Biochemist: The target is a pentapeptide repeat-containing protein from Flavobacteriaceae.

Target sequence: MTNEIPKYIGDLLERYEKGEREFPNCDFEVHENLQHLTLDDSNLQGSMFFSADFTGTSFRNCNLKNCGFKCCKFERVDFTNADLSGSLLSGAEFINCKFSNAKFDGADWYGYTITTEEFVSLILNEDNES

Starting nanobody: QVQLVETGGGLVQPGGSLRLSCAASGFDIKLYLIGWARQVPGKGLEWVSYIRGKDDIDYQSSVKGRFTISRDNAKSTVYLQMNSLKPEDTAVYYCARARSPGRRFFGIEDFGYWGQGTQVTVSS

Computed backbone of the complex, before any changes:
């Protein structure tokens, strides 16, 4: 196990394949390919993912607390049991995602602190037409 | 049911001021992008200003410095304070809400719910 913070998704994925799950405070380069990944059971808390496209990526059982997700795209992403509490969600799009037991408490929405119920209910009412 | 009702239009001389109000119902106004658009005679519909949350506020360049958008969440009301009015500000002003709370604003096409409009006429 290493304490080094990966700067590229490929480095993180190699460590993940070896069984590592602790990747806090990642700050990847802006144009990294983050689609169709399996990152289940990972601690990614405090990581910054501005304007990333996560289409098809799985975050099942992830600790995503206090992550930066401004302007990210989440299409067909699995957030089952993920904790996004305190995350920055301004501009994020959620399309056909799974949210079973996901948490959003304390997330930032354009300067407001929101609850899980507010955010999940709102997303389900608006983005299901896609 | 989403409803948006504008009031406060009228006739005003150049240099004057008006305050438009938009009473909103059927949704939590703090979570959605709400703004103003106008239909200028002989031209298309153009966005004027929007507000989303506490810190996502913007204005069309022709009105910056003269118009101020604000919101009272407890009253479910959005306001447009229009100062230093010019004849080119003559238009029907509409309150509008974006289709979804999470989309980036690119322009008039992002508005999906509309009020009936209120006439503002700036004339000598």
């Amino acid at each position: 196990m290493t304490n080094e913070i990966p700067k590229y998704i490929g480095d993180l994925l190699e460590r993940y394949e070896k069984g590592e799950r602790e990747f806090p405070n990642c700050d990847f380069e802006v144009h990294e390919n983050l689609q169709h990944l399996t990152l289940d059971d990972s601690n990614l808390q405090g990581s910054m993912f501005f304007s990333a496209d996560f289409t098809g990526t799985s975050f099942r059982n992830c600790n995503l607390k206090n992550c930066g997700f401004k302007c990210c795209k989440f299409e067909r992403v699995d957030f089952t049991n993920a904790d996004l509490s305190g995350s920055l969600l301004s501009g994020a799009e959620f399309i056909n995602c799974k949210f079973s037991n996901a948490k959003f408490d304390g997330a930032d929405w354009y300067g407001y602190t929101i609850t899980t119920e507010e955010f999940v209910s709102l997303i389900l009412n608006e983005d299901n037409e896609s | 049911q989403v409803q948006l009702v504008e009031t406060g239009g009228g006739l005003v001389q150049p240099g004057g001021s008006l305050r438009l109000s938009c009473a909103a119902s059927g949704f939590d106004i703090k979570l959605y992008l709400i703004g103003w658009a106008r239909q200028v005679p002989g031209k298309g519909l153009e966005w004027v200003s929007y507000i989303r949350g506490k810190d996502d506020i913007d204005y069309q360049s022709s009105v910056k410095g003269r118009f101020t958008i604000s919101r009272d969440n407890a009253k479910s009301t959005v306001y447009l304070q229009m100062n230093s009015l010019k004849p080119e500000d003559t238009a029907v002003y509409y309150c509008a809400r974006a289709r979804s709370p999470g989309r980036r604003f690119f322009g008039i096409e992002d508005f999906g719910y509309w009020g009936q409009g209120t006439q503002v006429t700036v004339s000598s």

Structural biologist: All structures and outcomes here are computed predictions, not measurements.

Biochemist: Numbering sequentially along each chain, binder R97 in CDR3 forms a salt bridge with target E126. Tell me plainly whether R97K helps or harms binding.

Structural biologist: It is predicted to help, and this becomes the parent sequence. K97 has no stable partner, but binder L31 gains packing against target Y112, and binder G102 a backbone hydrogen bond to target Y110. The benefit may therefore be indirect.

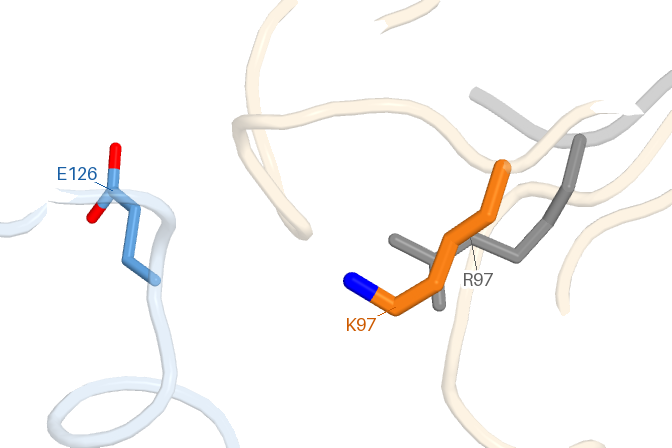
R97K beside target E126, with the old side chain gray, the new one orange and the target blue. The close-ups each come from a single predicted structure, whose polar contacts are dashed; a bond that most other predictions lack is treated as absent in the text.

Biochemist: In CDR1, L31 touches target W109 and Y112. In CDR2, R52 hydrogen-bonds to target Y110, which binder G53 grazes. With L31F+R52P+G53A, is binding tightened or loosened?

Structural biologist: Greatly loosened in the prediction, with no reliable placement of the binder. Proline may cost the hydrogen bond and distort the loop, but no single mutation can be blamed.

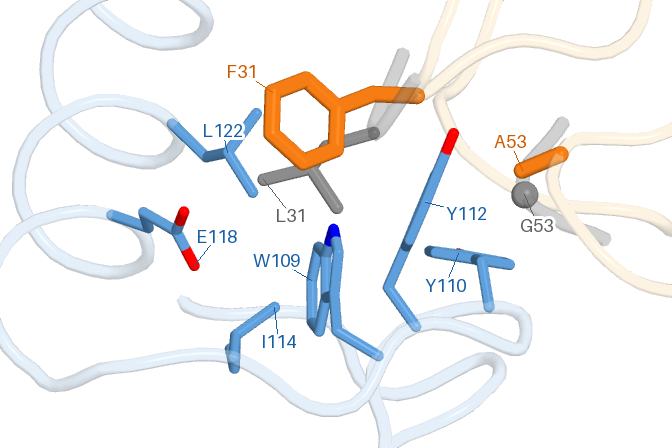
L31F and G53A near target W109, Y110 and Y112.

Biochemist: Y32 in CDR1 rests against target L122. Is the Y32R variant a stronger binder?

Structural biologist: Yes, it is predicted to be stronger, and we carry it forward. R32 keeps the packing and adds a salt bridge to target E129. Arginine probably suits a spot where a hydrophobic side chain adjoins the target's acidic tail.

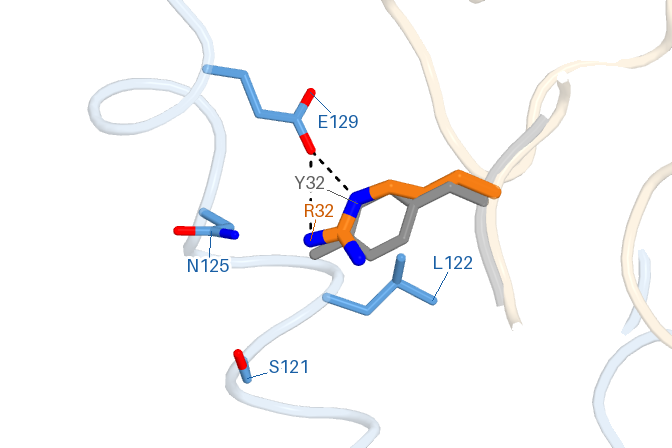
Y32R with target L122, N125 and E129.

Biochemist: D55 in CDR2 lies against target Y110, their backbones hydrogen-bonded. Does D55V help or harm?

Structural biologist: Neither, really, as modelled, so D55 stays. Valine keeps both contacts and also touches target G111. A backbone bond plausibly tolerates either side chain.

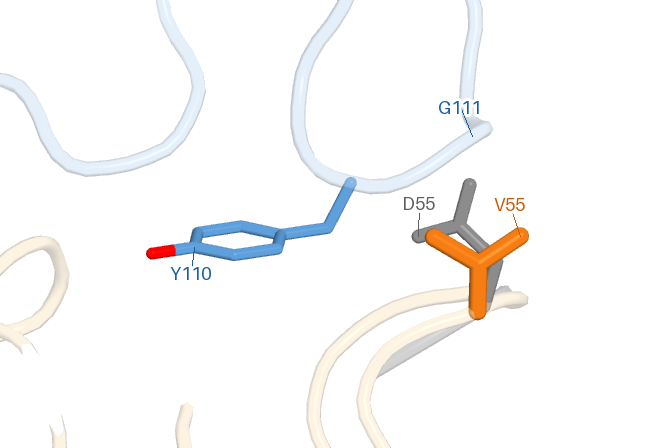
D55V beside target Y110 and G111.

Biochemist: Binder K54 bonds to the backbone of target Y110 and lies along G111 and Y112. Binder D56 touches target Y110, and R103 in CDR3 touches target E93. Does K54V+D56W+R103K tighten or loosen binding?

Structural biologist: It loosens predicted binding, so we drop it. V54 keeps its contacts, W56 adds target S90, and K103 only brushes the target. Binder K30 loses its salt bridge to target E118 and binder L31 loses some packing, which may explain the decline.

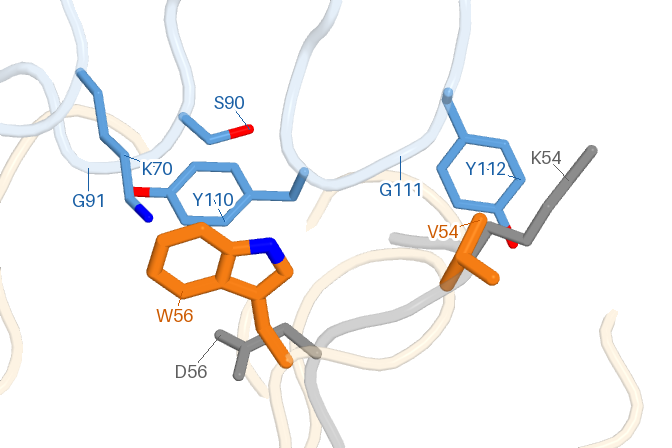
K54V and D56W near target S90, Y110 and Y112.

Biochemist: K30 in CDR1 touches target Y112 and pairs with E118. Binder K54 lies along target G111 and Y112, and binder K97 now pairs with target E129. Is K30I+K54Y+K97R a stronger binder?

Structural biologist: Yes, computed to be stronger, and it becomes the parent sequence. I30 keeps the packing without the salt bridge, Y54 keeps lysine's contacts, and the restored R97 pairs with target D127. Binder D55 gains a hydrogen bond to the backbone of target G111. Less polar neighbours may suit target Y112, but the mutations share the credit.

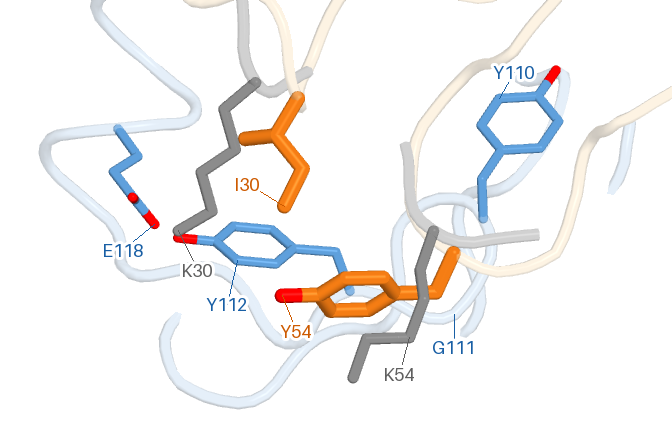
K54Y and K30I with target G111, Y112 and E118.

Biochemist: D56 in CDR2 sits against target Y110. Does D56F alone help or harm?

Structural biologist: It harms predicted binding badly. F56 still touches target Y110 and adds S90, but binder D55 loses its bond to target G111, and binder R99 leaves target E129. Since the tryptophan-containing variant also suffers, a bulky ring may fit poorly here.

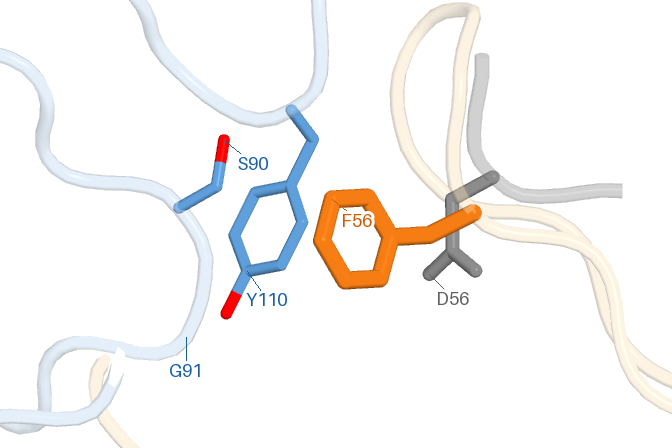
D56F near target S90, G91 and Y110.

Biochemist: Binder R52 both leans on target Y110 and hydrogen-bonds to it. With R52N, is binding tightened or loosened?

Structural biologist: Sharply loosened, by the look of the prediction, which finds no dependable binding arrangement. Asparagine can form hydrogen bonds, but probably lacks arginine's reach and broad surface for meeting a ring.

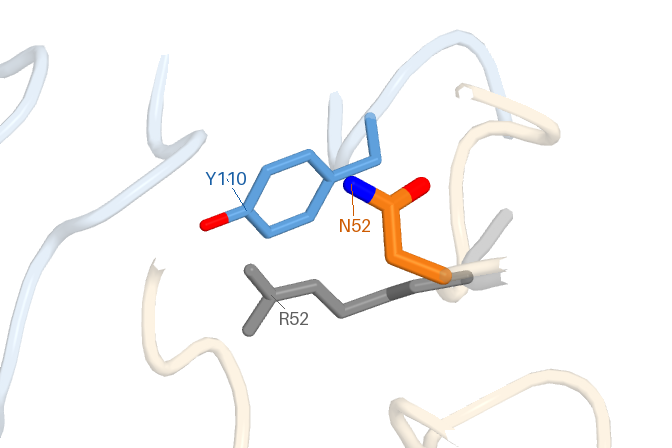
R52N, overlaid on the parent sequence's pose, beside target Y110.

Biochemist: Binder R32 touches target L122 and now pairs with D127. Is the R32M variant stronger?

Structural biologist: No, it is expected to bind far more weakly. Methionine preserves the packing but cannot form the salt bridge, and binder R97 and Y113 also lose target D127. The positive charge seems to help hold the acidic tail in place.

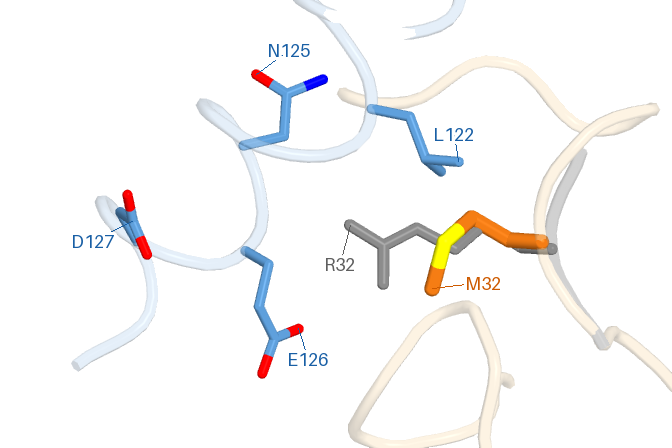
R32M with target L122, E126 and D127.

Biochemist: Binder L31 makes a backbone hydrogen bond to target W109 and nestles against Y112 and L122. Tell me whether L31R helps or harms.

Structural biologist: It does considerable harm in the model. Yet R31 keeps those contacts and adds others, including a hydrogen bond to target Y112 and a salt bridge to E118. The contacts don't explain the loss, though burying a charge among hydrophobic residues may be costly.

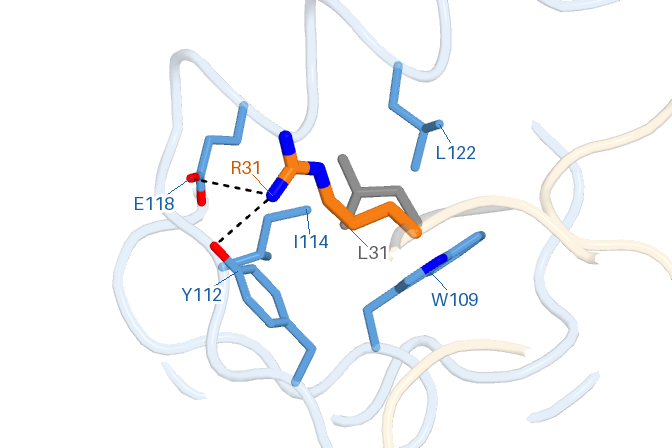
L31R among target W109, Y112, I114, E118 and L122.

Biochemist: Binder R32 pairs with target D127, binder Y54 lies along target G111 and Y112, and S100 in CDR3 skims target E93 and E126. Does R32K+Y54R+S100D tighten or loosen binding?

Structural biologist: Predicted binding is much looser, and the binder shifts. K32 lacks the salt bridge, R54 keeps tyrosine's contacts, and D100 finds no lasting partner. The lost bridge and an added negative charge near target acids could both contribute.

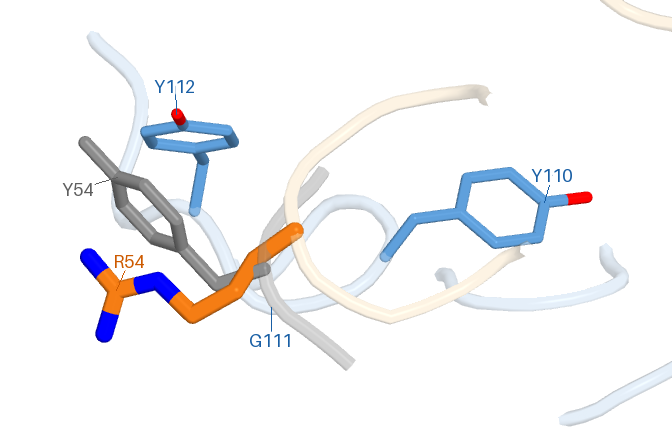
Y54R beside target Y110, G111 and Y112.

Biochemist: Back to binder R52, with its packing and hydrogen bond at target Y110. Is R52I a stronger binder?

Structural biologist: No, far weaker by prediction. Isoleucine touches that tyrosine without the hydrogen bond, and binder G102 loses its own bond to it. Hydrophobic contact alone apparently cannot replace arginine.

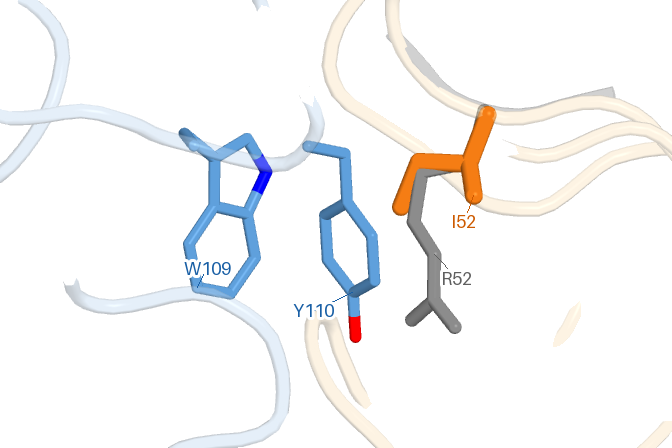
R52I near target W109 and Y110.

Biochemist: Binder I30, R32 and R52 engage target Y112, D127 and Y110 respectively. Does I30K+R32Y+R52I help or harm?

Structural biologist: It severely harms computed binding, and no trustworthy complex emerges. R52I is very damaging alone and may be enough to account for this, so the two reversions are hard to judge.

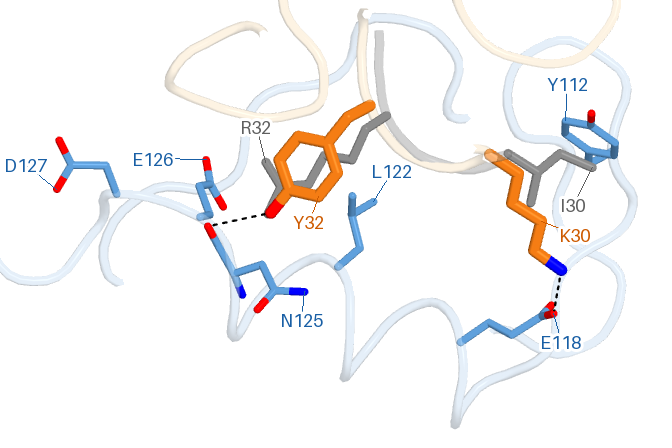
R32Y and I30K with target Y112, E118, L122 and D127.

Biochemist: In CDR3, S100 grazes target E93 and E126, P101 rests on target W109, L122 and E126, and G102 makes a backbone hydrogen bond to target Y110. With S100N+P101V+G102L, is binding tightened or loosened?

Structural biologist: Seemingly neither, as predicted, so the parent sequence stays. The binder shifts: N100 meets target E126, V101 keeps target W109 and L122, and L102 reaches target F94, F119, L122 and I123. Binder L31 loses its backbone bond, and it and R32 lose contact with target L122, so gains and losses may cancel.

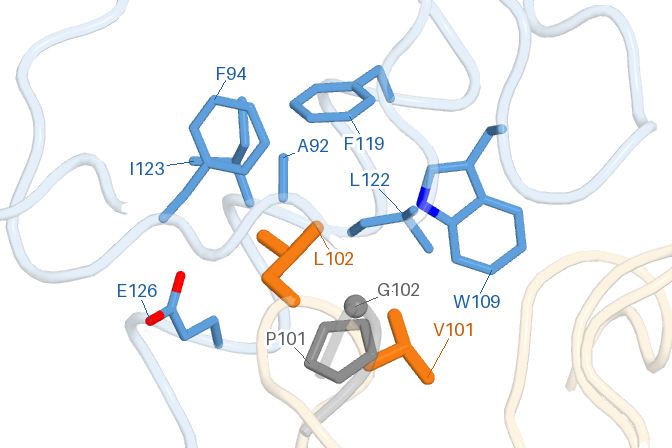
G102L and P101V among target F94, W109, F119, L122 and I123.

Biochemist: R99 in CDR3 lies against target E129. Is the R99L variant stronger?

Structural biologist: No, it is expected to bind about as well, and we keep arginine. L99 only brushes target E126, suggesting that the original contact contributes little.

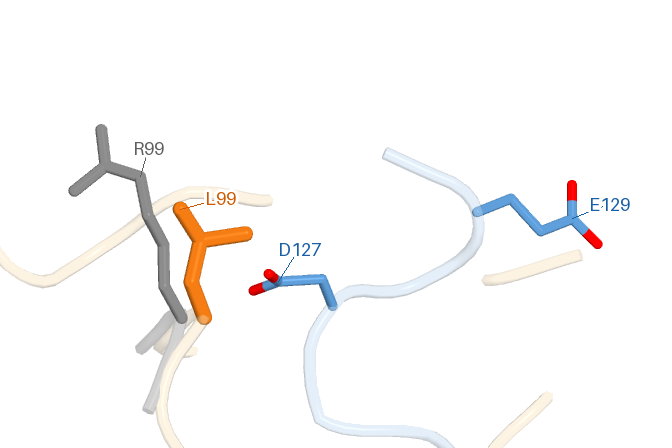
R99L near target D127 and E129.

Biochemist: Binder R32 meets target L122 and D127, binder Y54 runs along target Y110 to Y112, and E109 in CDR3 has no consistent partner. Does R32Y+Y54K+E109S help or harm?

Structural biologist: It greatly harms predicted binding, leaving the placement too uncertain to read contacts. Losing the salt bridge from binder R32 is a plausible cause, given R32M, but this variant doesn't isolate it.

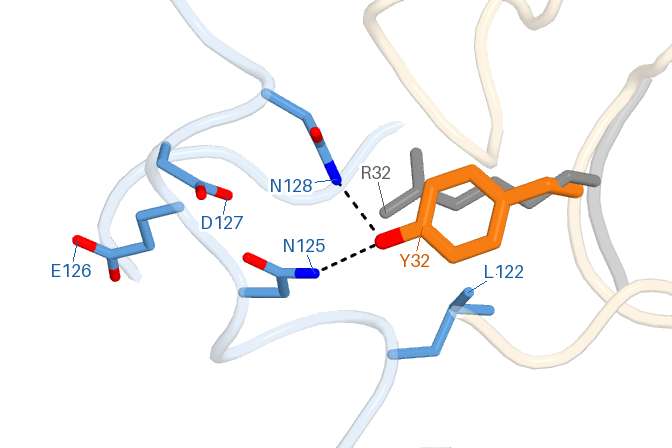
R32Y with target L122, E126 and D127.

Biochemist: Which design is best overall?

Structural biologist: The one carrying K30I+Y32R+K54Y, with position 97 back to its original arginine. Its predicted binding is far better than the starting nanobody's, and its interface is modelled with confidence.

Final sequence: QVQLVETGGGLVQPGGSLRLSCAASGFDIILRLIGWARQVPGKGLEWVSYIRGYDDIDYQSSVKGRFTISRDNAKSTVYLQMNSLKPEDTAVYYCARARSPGRRFFGIEDFGYWGQGTQVTVSS

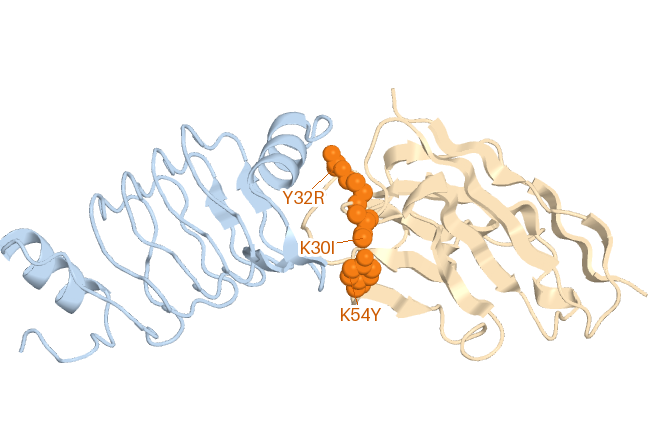
The whole final complex, with the target pale blue, the binder pale orange and side chains that differ from the start as orange spheres.

Biochemist: What does this target want from a binder?

Structural biologist: The predictions favor gripping two regions. The first is the target's aromatic stretch from W109 to Y112. There the binder does best with arginine at 52 for packing and hydrogen bonding, leucine at 31, and aspartate rather than a large ring at 56. Binder positions 54 and 55 supply backbone bonds, and 55 accepts valine too. I30 and Y54 belong to the best combination, though neither is tested alone.

The second is target L122 and the acidic tail beyond it. Here the predictions favor arginine at binder position 32, offering both packing and charge, with binder R97 sharing its partner, target D127. Binder positions 99 to 102 tolerate some change without gain.

They disfavor replacing binder R52, removing the charge at 32, putting arginine at 31 or adding aromatic bulk at 56, even where the new side chain touches more of the target.